Shaping a nanobody against a bacterial protein repair enzyme

The target was a bacterial protein-L-isoaspartate O-methyltransferase, an enzyme that helps repair damaged aspartate residues in proteins. The site lay on a helical stretch near its amino terminus, together with a neighbouring helix and loops. It offered aliphatic side chains, charged groups and exposed backbone.

The target sequence: MVDIQLKARGISDEKLIAIMAIIPRHLFISGKKPSESYGDYPLSIGCRQTISQPYMVAVMTELLRLTGREKVLEVGTGSGYQTAVLAELAQEVYTVERIPQLLKRSKKLLTELGYPNIYFRSGDGSRGWPEAAPFDSILVTAAASSIPPELKEQLADNGILVIPVGSSSNYQQLTVLRRSGNHFTVESGLGCRFVPLVRE

The starting nanobody: QVKLEESGGGLVQAGGSLRLSCAASGRTSDFRIMGWFRQTPGKERELVAAIGRFSPLTHYADSVKGRFTISRDNAKSTVYLQMNSLKPEDTAVYYCAAIEGPTNDMYWGPGTQVTVSS

A model of the two together, with the target as the first chain:
Amino acid sequence: MVDIQLKARGISDEKLIAIMAIIPRHLFISGKKPSESYGDYPLSIGCRQTISQPYMVAVMTELLRLTGREKVLEVGTGSGYQTAVLAELAQEVYTVERIPQLLKRSKKLLTELGYPNIYFRSGDGSRGWPEAAPFDSILVTAAASSIPPELKEQLADNGILVIPVGSSSNYQQLTVLRRSGNHFTVESGLGCRFVPLVRE
Amino acid sequence: QVKLEESGGGLVQAGGSLRLSCAASGRTSDFRIMGWFRQTPGKERELVAAIGRFSPLTHYADSVKGRFTISRDNAKSTVYLQMNSLKPEDTAVYYCAAIEGPTNDMYWGPGTQVTVSS
């Protein structure tokens, strides 16, 4: 079902389709039947978007260009679905969730599914995870008005950071930042809508 | 270099069974995901079943759910597809696929023909 929906929207990466298909998305969305969980539309765990949850997960994952050897920081664990996709494609995933009850549920689920390469922290993800830095890849699943400086500092040489950037109003773009030494290049891409990144 | 080789295809009557096997060889013993795709002439290749390295995660296309079972033997770097209650619409070339751990590269076998006669 997920594979049909991704292909219908122009996602043709058969590797990513296979990975997303084996992750049982319905387990990440409590109270839903399996058929409802595989719809390509926002469900009760996310914000309303013009781009569906499975499609956005696929796009953000492709932008990271994971080779399998990366240490990844995820800011905003959420339900843990994106986290599971990252864990299938990276060496290690460090995920930070501000809401402790949400993290407790996602941690339990991901541990029960048998992902041995995920590390969890409750807290303000906009400050990253300095004790485990640097990260080869950073993925942020909440929108910020600008890229948090702590995340830029924690990005490894030649690393890729993907984050929605824009105002809290109507306009956000998926932004890709790449580090080369002390230089950063920034590219703006697909329009999107995410919940705000909360800083403390 | 990683090579995938399918076996077990052939001609079978509707309602029958086949078991496909796919052995991987080369420089790797670690595949993240292994799976089966199929292609009928004039159509795009579609995912039939996949199995993750973190058991027991599996996926089946809706058209084969309950009839097909995917399994893997990590020690032999082999994936299997048990196909039961076969229908004429299951007729296709079946391709083994695997994602190699160190590179995330996806590898494909040459394919094996499955033909289900009515």
């Amino acid at each position: 079902m997920v594979d049909i929906q991704l292909k219908a929207r122009g996602i043709s990466d058969e590797k990513l389709i296979a990975i997303m298909a084996i992750i049982p998305r319905h387990l990440f969305i409590s109270g839903k039947k399996p058929s409802e969980s595989y719809g390509d539309y926002p469900l009760s765990i996310g914000c309303r978007q013009t781009i569906s949850q499975p499609y956005m997960v696929a796009v953000m994952t492709e932008l990271l260009r994971l080779t399998g050897r990366e240490k990844v920081l995820e800011v905003g664990t959420g339900s843990g679905y994106q986290t599971a996709v990252l864990a299938e494609l990276a060496q290690e995933v460090y995920t930070v969730e501000r809401i402790p009850q949400l993290l407790k549920r996602s941690k339990k689920l991901l541990t029960e599914l048998g992902y041995p390469n995920i590390y969890f922290r409750s807290g303000d993800g906009s400050r990253g995870w300095p004790e485990a830095a640097p990260f080869d890849s950073i993925l942020v699943t909440a929108a910020a008005s600008s890229i948090p400086p702590e995340l830029k500092e924690q990005l490894a040489d030649n690393g890729i950071l993907v984050i929605p950037v824009g105002s809290s109003s109507n306009y956000q773009q998926l932004t890709v930042l790449r580090r080369s030494g002390n230089h950063f290049t920034v590219e703006s891409g697909l329009g999107c809508r995410f919940v705000p990144l909360v800083r403390e | 270099q990683v090579k995938l080789e399918e076996s077990g295809g052939g001609l079978v009557q509707a309602g029958g069974s086949l078991r496909l096997s796919c052995a991987a060889s080369g420089r790797t013993s670690d595949f993240r995901i292994m799976g089966w795709f199929r292609q009928t002439p004039g159509k795009e290749r579609e995912l039939v079943a996949a199995i993750g390295r973190f058991s027991p995660l599996t996926h089946y296309a809706d058209s084969v759910k309950g009839r097909f079972t995917i399994s893997r033997d990590n020690a032999k770097s082999t994936v299997y597809l048990q196909m039961n209650s076969l229908k004429p619409e299951d007729t296709a070339v079946y391709y083994c696929a695997a994602i190699e751990g160190p590179t995330n590269d996806m590898y494909w076998g040459p394919g094996t023909q499955v033909t289900v006669s009515s």

Residues are numbered sequentially along each chain, with no antibody numbering scheme. Every structure and effect described here was computed, with outcomes resting on a model's assessment of the predicted interface, and nothing was measured.

At the start, the binder's CDR1 and CDR2 loops covered the target's Ile19, Ile22, Pro24 and Tyr115. CDR3 reached from the target's Lys15 to the loop around Thr67, while the binder's framework residues Phe37, Arg45 and Trp108 gathered around the target's Glu14. Each step was made on the baseline, the best design up to that point, and compared with it.

The first step combined R32Y, L57P and T103L, and this variant was predicted to perform far worse than the baseline. The binder's Arg32 had hydrogen-bonded to the backbone of the target's Gly68 and Glu88, its Leu57 had rested on Pro24 and Tyr115, and its Thr103 had grazed Thr67. The variant could not be placed reliably on the target, and with all three CDRs altered, no single replacement could be blamed.

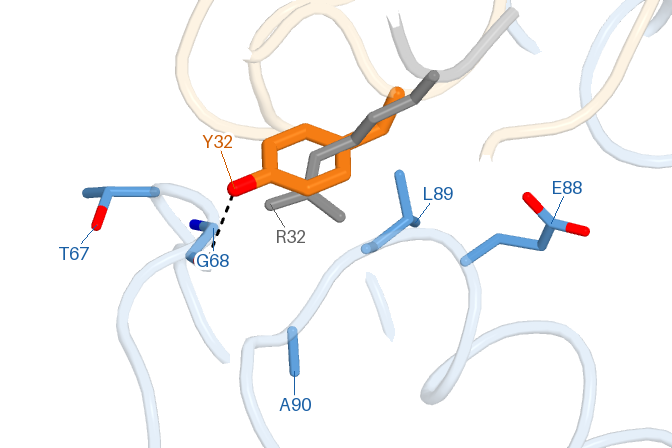
R32Y near the target's Gly68, Glu88 and Leu89, with the old side chain in gray, the new one in orange and target residues in blue. Here and below, any dashes link polar atoms that lie close in one sampled model; a bond that most other predictions lack is treated as absent in the text.

Next came I33V in CDR1, and the prediction was that a binder carrying it would gain affinity. Valine kept isoleucine's contacts with the target's Ile19 and Ile22, and the binder's Leu57 now reached Ile22 too. Removing one carbon may have let the loops settle more closely onto this hydrophobic patch. I33V entered the baseline.

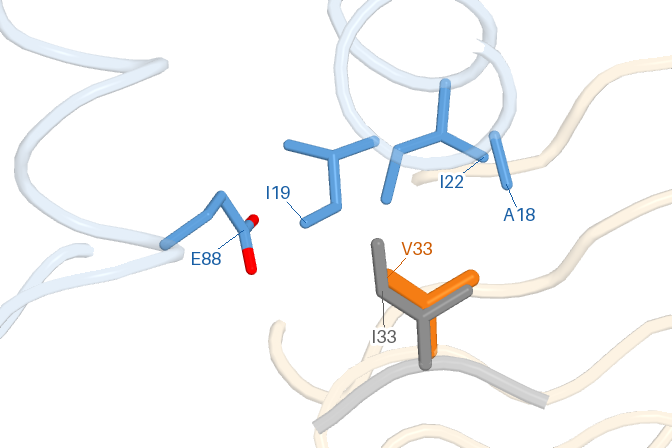
I33V beside the target's Ala18, Ile19 and Ile22.

With T103I introduced into CDR3, predicted affinity fell sharply. The binder's threonine had made only glancing contact with the target's Thr67, yet isoleucine left the model without a trustworthy arrangement. So light a contact explained little, though a larger, oily side chain may have suited this polar loop poorly.

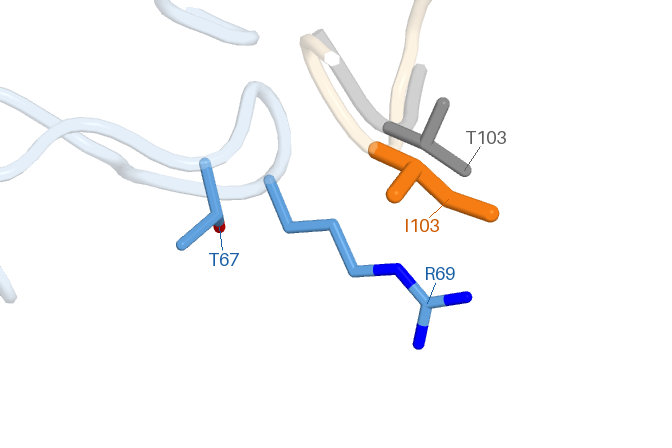
T103I beside the target's Thr67 and Arg69.

The N104M variant, one position further along, also performed far worse in the prediction. The binder's Asn104 had hydrogen-bonded to the backbone of the target's Leu66 and Leu89 and nestled against Thr67 and Leu89, while its own backbone bonded to Lys15 and Thr67. Methionine gave no dependable complex. It has no side-chain hydrogen-bond donor, which probably left the target's backbone carbonyls without a partner.

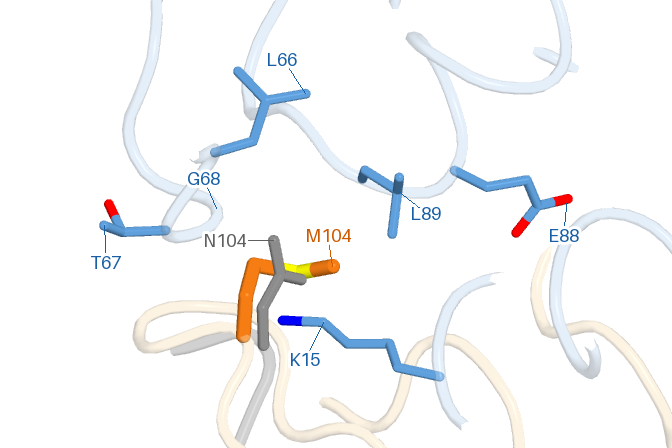
N104M among the target's Lys15, Leu66, Thr67 and Leu89.

Should the binder carry N104E instead, its affinity was expected to drop steeply. Again its position on the target was uncertain. Glutamate is polar, but it is longer than asparagine and, when charged, can only accept hydrogen bonds. Both results suggested that this stretch of target backbone called for a compact donor.

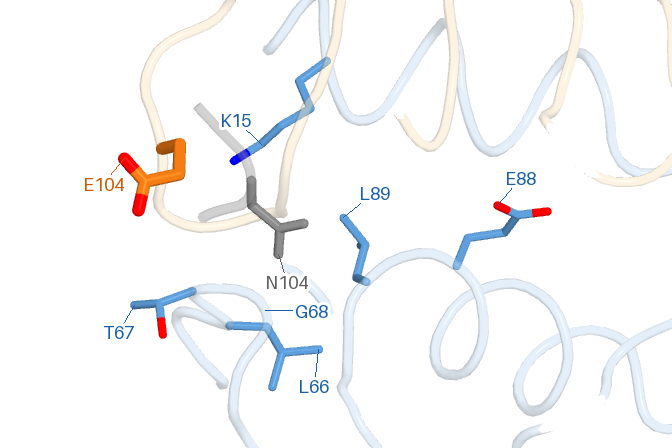
N104E, laid onto the earlier design's pose, near the target's Leu66, Thr67 and Leu89.

With H59Q in CDR2, computed affinity fell a long way. The binder's histidine had lain against the target's Ala21 and Ile22, and the glutamine variant found no convincing placement. Glutamine can offer similar hydrogen bonds, so the missing feature may have been the flat, rigid ring.

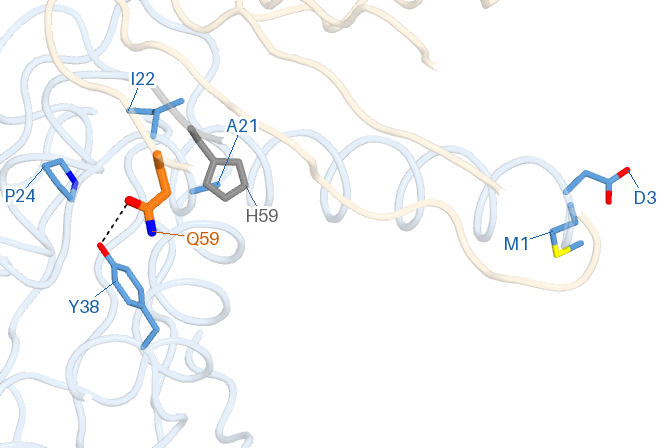
H59Q near the target's Asp3, Ala21 and Ile22.

A variant with A50D, S55D and L57K, all in CDR2, was predicted to fare far worse than the baseline. The binder's Ala50 had brushed the target's Ala18 and Ile22, its Ser55 had brushed Leu113, and its Leu57 had covered Ile22 and Pro24. No reliable complex emerged. Charged groups would be costly to bury against such a nonpolar surface, although the step did not separate their effects.

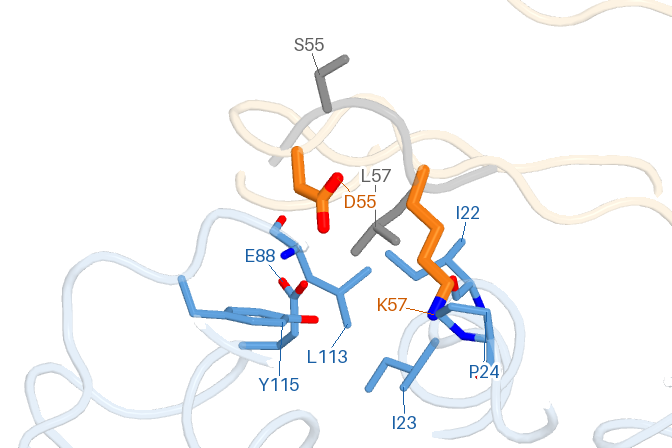
L57K and S55D, laid onto the earlier design's pose, near the target's Ile22, Pro24 and Leu113.

For a binder carrying I99L in CDR3, the forecast was lower affinity. Leucine touched the target's Lys15 and Ile19 just as isoleucine had, but the binder's Phe54 lost contact with the target's Glu88 and Gly114. Moving the branch in the side chain may have shifted the way the whole binder sat.

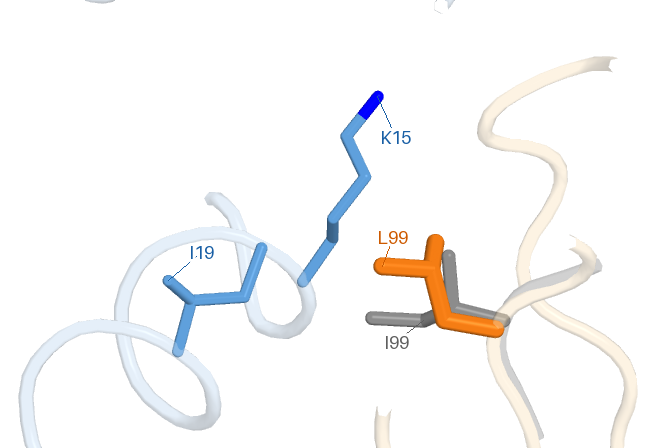
I99L against the target's Lys15 and Ile19.

With G52L introduced into CDR2, modelled affinity dropped heavily. The binder's glycine had only just reached the target's Ile22, and with leucine the complex could not be modelled with confidence. A hydrophobic partner for Ile22 might seem attractive, but there was probably too little room for one this large.

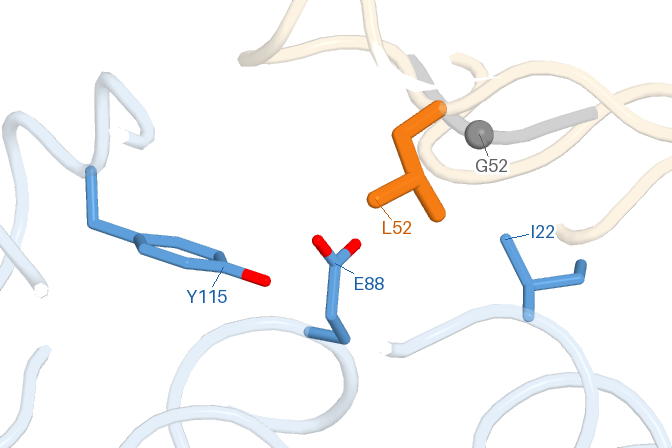
G52L near the target's Ile22, Glu88 and Tyr115.

The G101K variant, changed in CDR3, was predicted to perform better than the baseline. Neither glycine nor lysine made a consistent contact with the target, so the contacts did not explain the gain. Replacing a flexible glycine may have steadied the loop. G101K was carried forward alongside I33V.

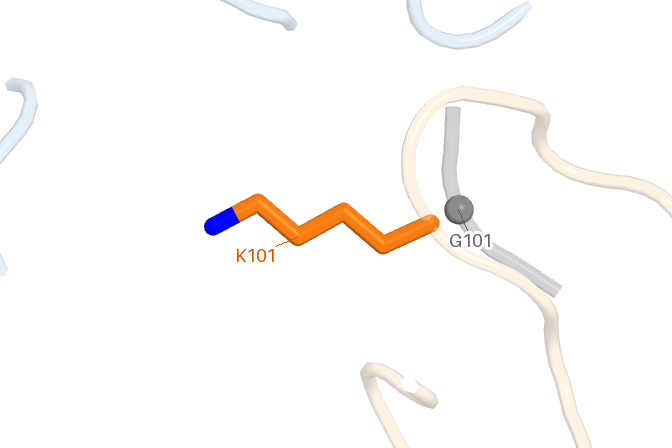
G101K, with no target residue close enough to be drawn.

Should the binder carry I99F, a large fall in affinity was predicted. Phenylalanine still met the target's Lys15 and Ile19. The binder's Lys101 even gained a hydrogen bond to the backbone of the target's Ala90, and its Asn104 gained contact with Gly68. But in CDR1, Arg32 let go of the target's Glu88, and Val33 of Ile19. Like leucine, the ring seemed to keep its local contacts at the expense of another loop.

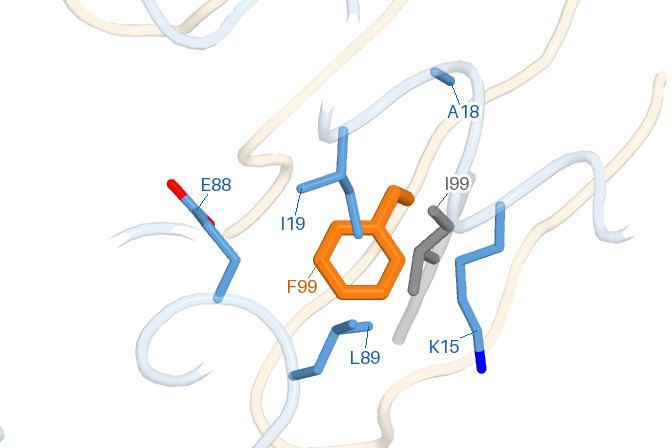
I99F near the target's Lys15, Ala18 and Ile19.

With R32I, L57F and N104S together, predicted affinity fell steeply. The binder's Ile32 only skimmed the target's Glu88, where arginine had hydrogen-bonded. Its Phe57 kept the contact with Pro24 and added Leu113. Its Ser104 retained the backbone bond to Lys15 but lost asparagine's hold on Leu66, Thr67 and Leu89. Elsewhere, the binder's Pro102 picked up the target's Lys15 and Leu89, while Arg45 lost Lys7 and His59 lost Ile22. The earlier results at position 104 made serine a suspect, perhaps too short to reach, but it was not tested alone.

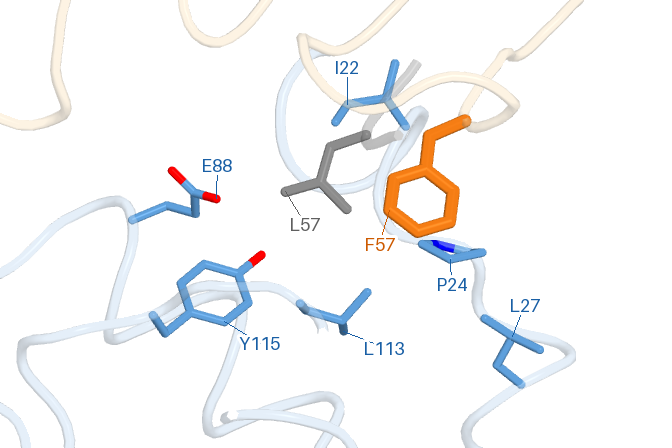
L57F near the target's Ile22, Pro24 and Leu113.

The T103F variant performed far worse than the baseline in the model. The binder's threonine had lightly touched the target's loop from Thr67 to Arg69. Phenylalanine leaned on Arg69, and the binder's Arg32 gained a salt bridge with the target's Glu88. However, the binder's Asn104 lost its bond to the target's Leu66 backbone, and Val33 lost Ile19. As isoleucine had hinted, hydrophobic bulk here may have disturbed the neighbouring asparagine.

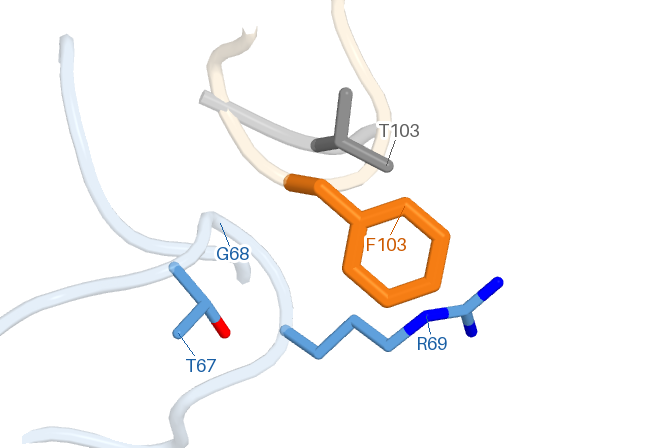
T103F beside the target's Thr67, Gly68 and Arg69.

Were the binder to carry R32I alone, its affinity was expected to hold about steady. Arginine's hydrogen bond to the target's Glu88 backbone and its packing against Glu88 and Leu89 gave way to faint contacts with Ile19, Ile22 and Glu88. Meanwhile the binder's Lys101 bonded to the backbone of the target's Glu88 and Ala90, possibly taking over arginine's job. This suggested that the earlier loss with R32I, L57F and N104S had depended on the other replacements. The baseline kept Arg32.

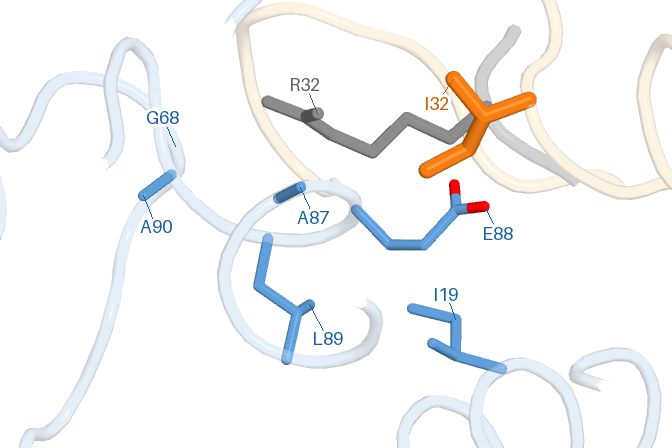
R32I near the target's Ile19, Glu88 and Leu89.

With F31Y, G52S and P56R introduced, computed affinity fell. The binder's position 31 had no lasting target contact with either ring. Its Ser52 pressed on the target's Ile22, which glycine had scarcely touched, and its Arg56 hydrogen-bonded to the backbone of Glu112, where proline had made no steady contact. These added contacts did not explain the decline. Crowding at position 52 or the loss of proline's stiffness might have, but neither was isolated.

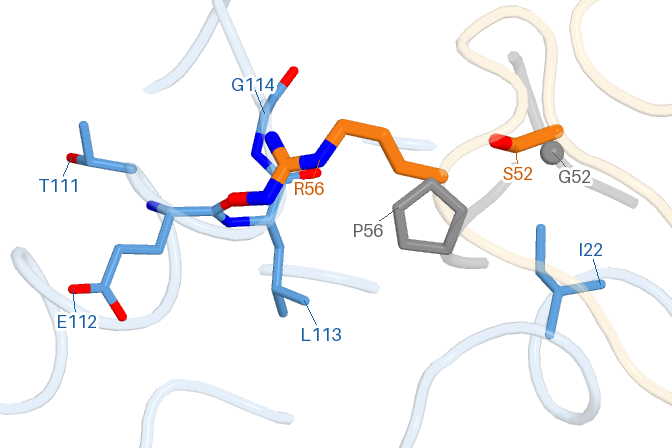
G52S and P56R near the target's Ile22, Glu112 and Leu113.

Against the target, the H59K variant was predicted to do far worse than the baseline. The binder's histidine had been hydrogen-bonding to the target's Asp3 as well as lying on Ala21 and Ile22. Lysine might have paired with that aspartate, yet the model could not settle on a complex. Together with glutamine, it suggested that a flexible polar chain could not stand in for the ring.

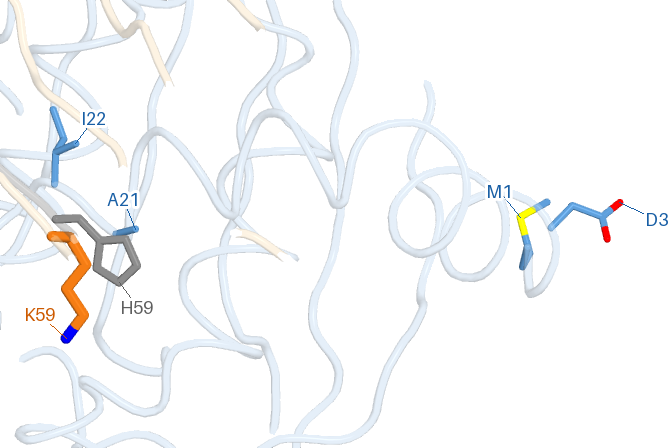
H59K near the target's Asp3, Ala21 and Ile22.

For a binder carrying F54L, S55T and P102E, the prediction was a rise in affinity. In CDR2, Phe54 had by now been resting on the target's Gly114, whereas leucine lay against Tyr115 and Pro116. Thr55 met the target's Gly114 and Tyr115, where serine had no regular contact. In CDR3, Glu102 stayed only lightly in touch with the target's Thr67 and Arg69, much like proline. The binder also gained packing from Val33 to Ala18, a hydrogen bond from His59 to the Ala21 backbone, and a backbone pairing of Thr103 with Thr67, while its Asn104 stopped packing against Leu89. A closer fit to the target's Tyr115 loop was a plausible cause, but the credit belonged to the group, and all three replacements were kept.

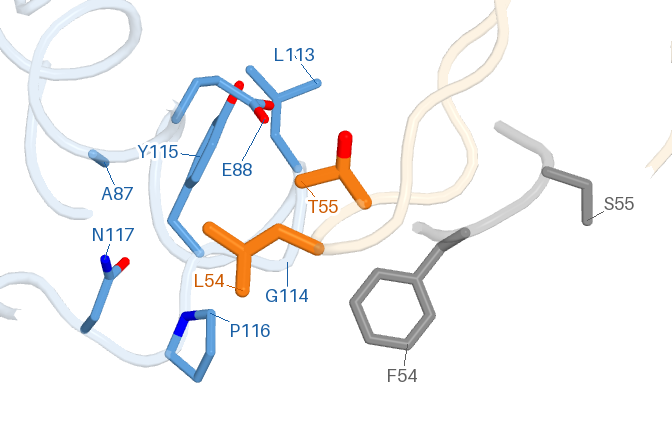
F54L and S55T, with the old binder laid onto the new pose, near the target's Gly114, Tyr115 and Pro116.

That left the best design overall, carrying I33V, F54L, S55T, G101K and P102E. It was predicted to be far better than the start, with a confidently modelled interface.

Its sequence: QVKLEESGGGLVQAGGSLRLSCAASGRTSDFRVMGWFRQTPGKERELVAAIGRLTPLTHYADSVKGRFTISRDNAKSTVYLQMNSLKPEDTAVYYCAAIEKETNDMYWGPGTQVTVSS

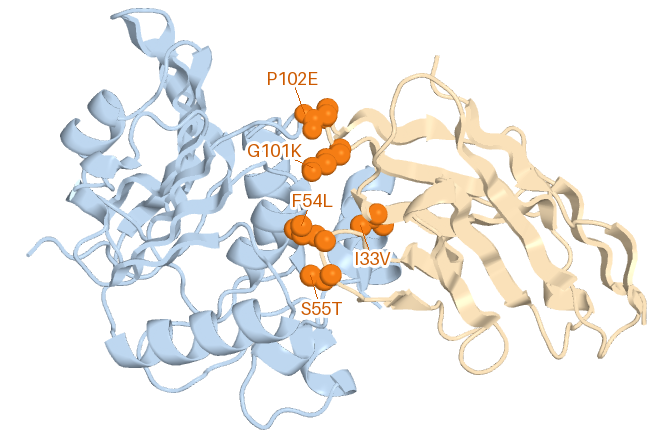
The whole final complex, with the target in pale blue, the binder in pale orange and the side chains that differ from the start as orange spheres.

So what did this target want from a binder? The predictions favored a short amide, Asn104, facing the target's backbone at Leu66 and Leu89, with the small, polar Thr103 beside it. On the target's helix they favored closely fitted side chains: Ile99 against Lys15 and Ile19, Val33 against Ala18, Ile19 and Ile22, and the His59 ring against Ala21 and Ile22. The binder's Leu57 covered Ile22 and Pro24, and Leu54 and Thr55, accepted as part of a group, covered the Tyr115 loop. Lysine was favored over glycine at binder position 101, while Arg32 could give way to isoleucine once that lysine was present. The binder's Phe37, Arg45, Met106 and Trp108 surrounded the target's Glu14 in the final design but were never varied.

The predictions argued against bulk at binder positions 52 and 103, a different hydrophobic shape at 99, flexible substitutes for His59 and every tested alternative to Asn104. They also disfavored loading CDR2 with charges where it faced nonpolar surface. A new contact was often not enough, and the favored designs were those that kept the target's helix and its Thr67 loop engaged together.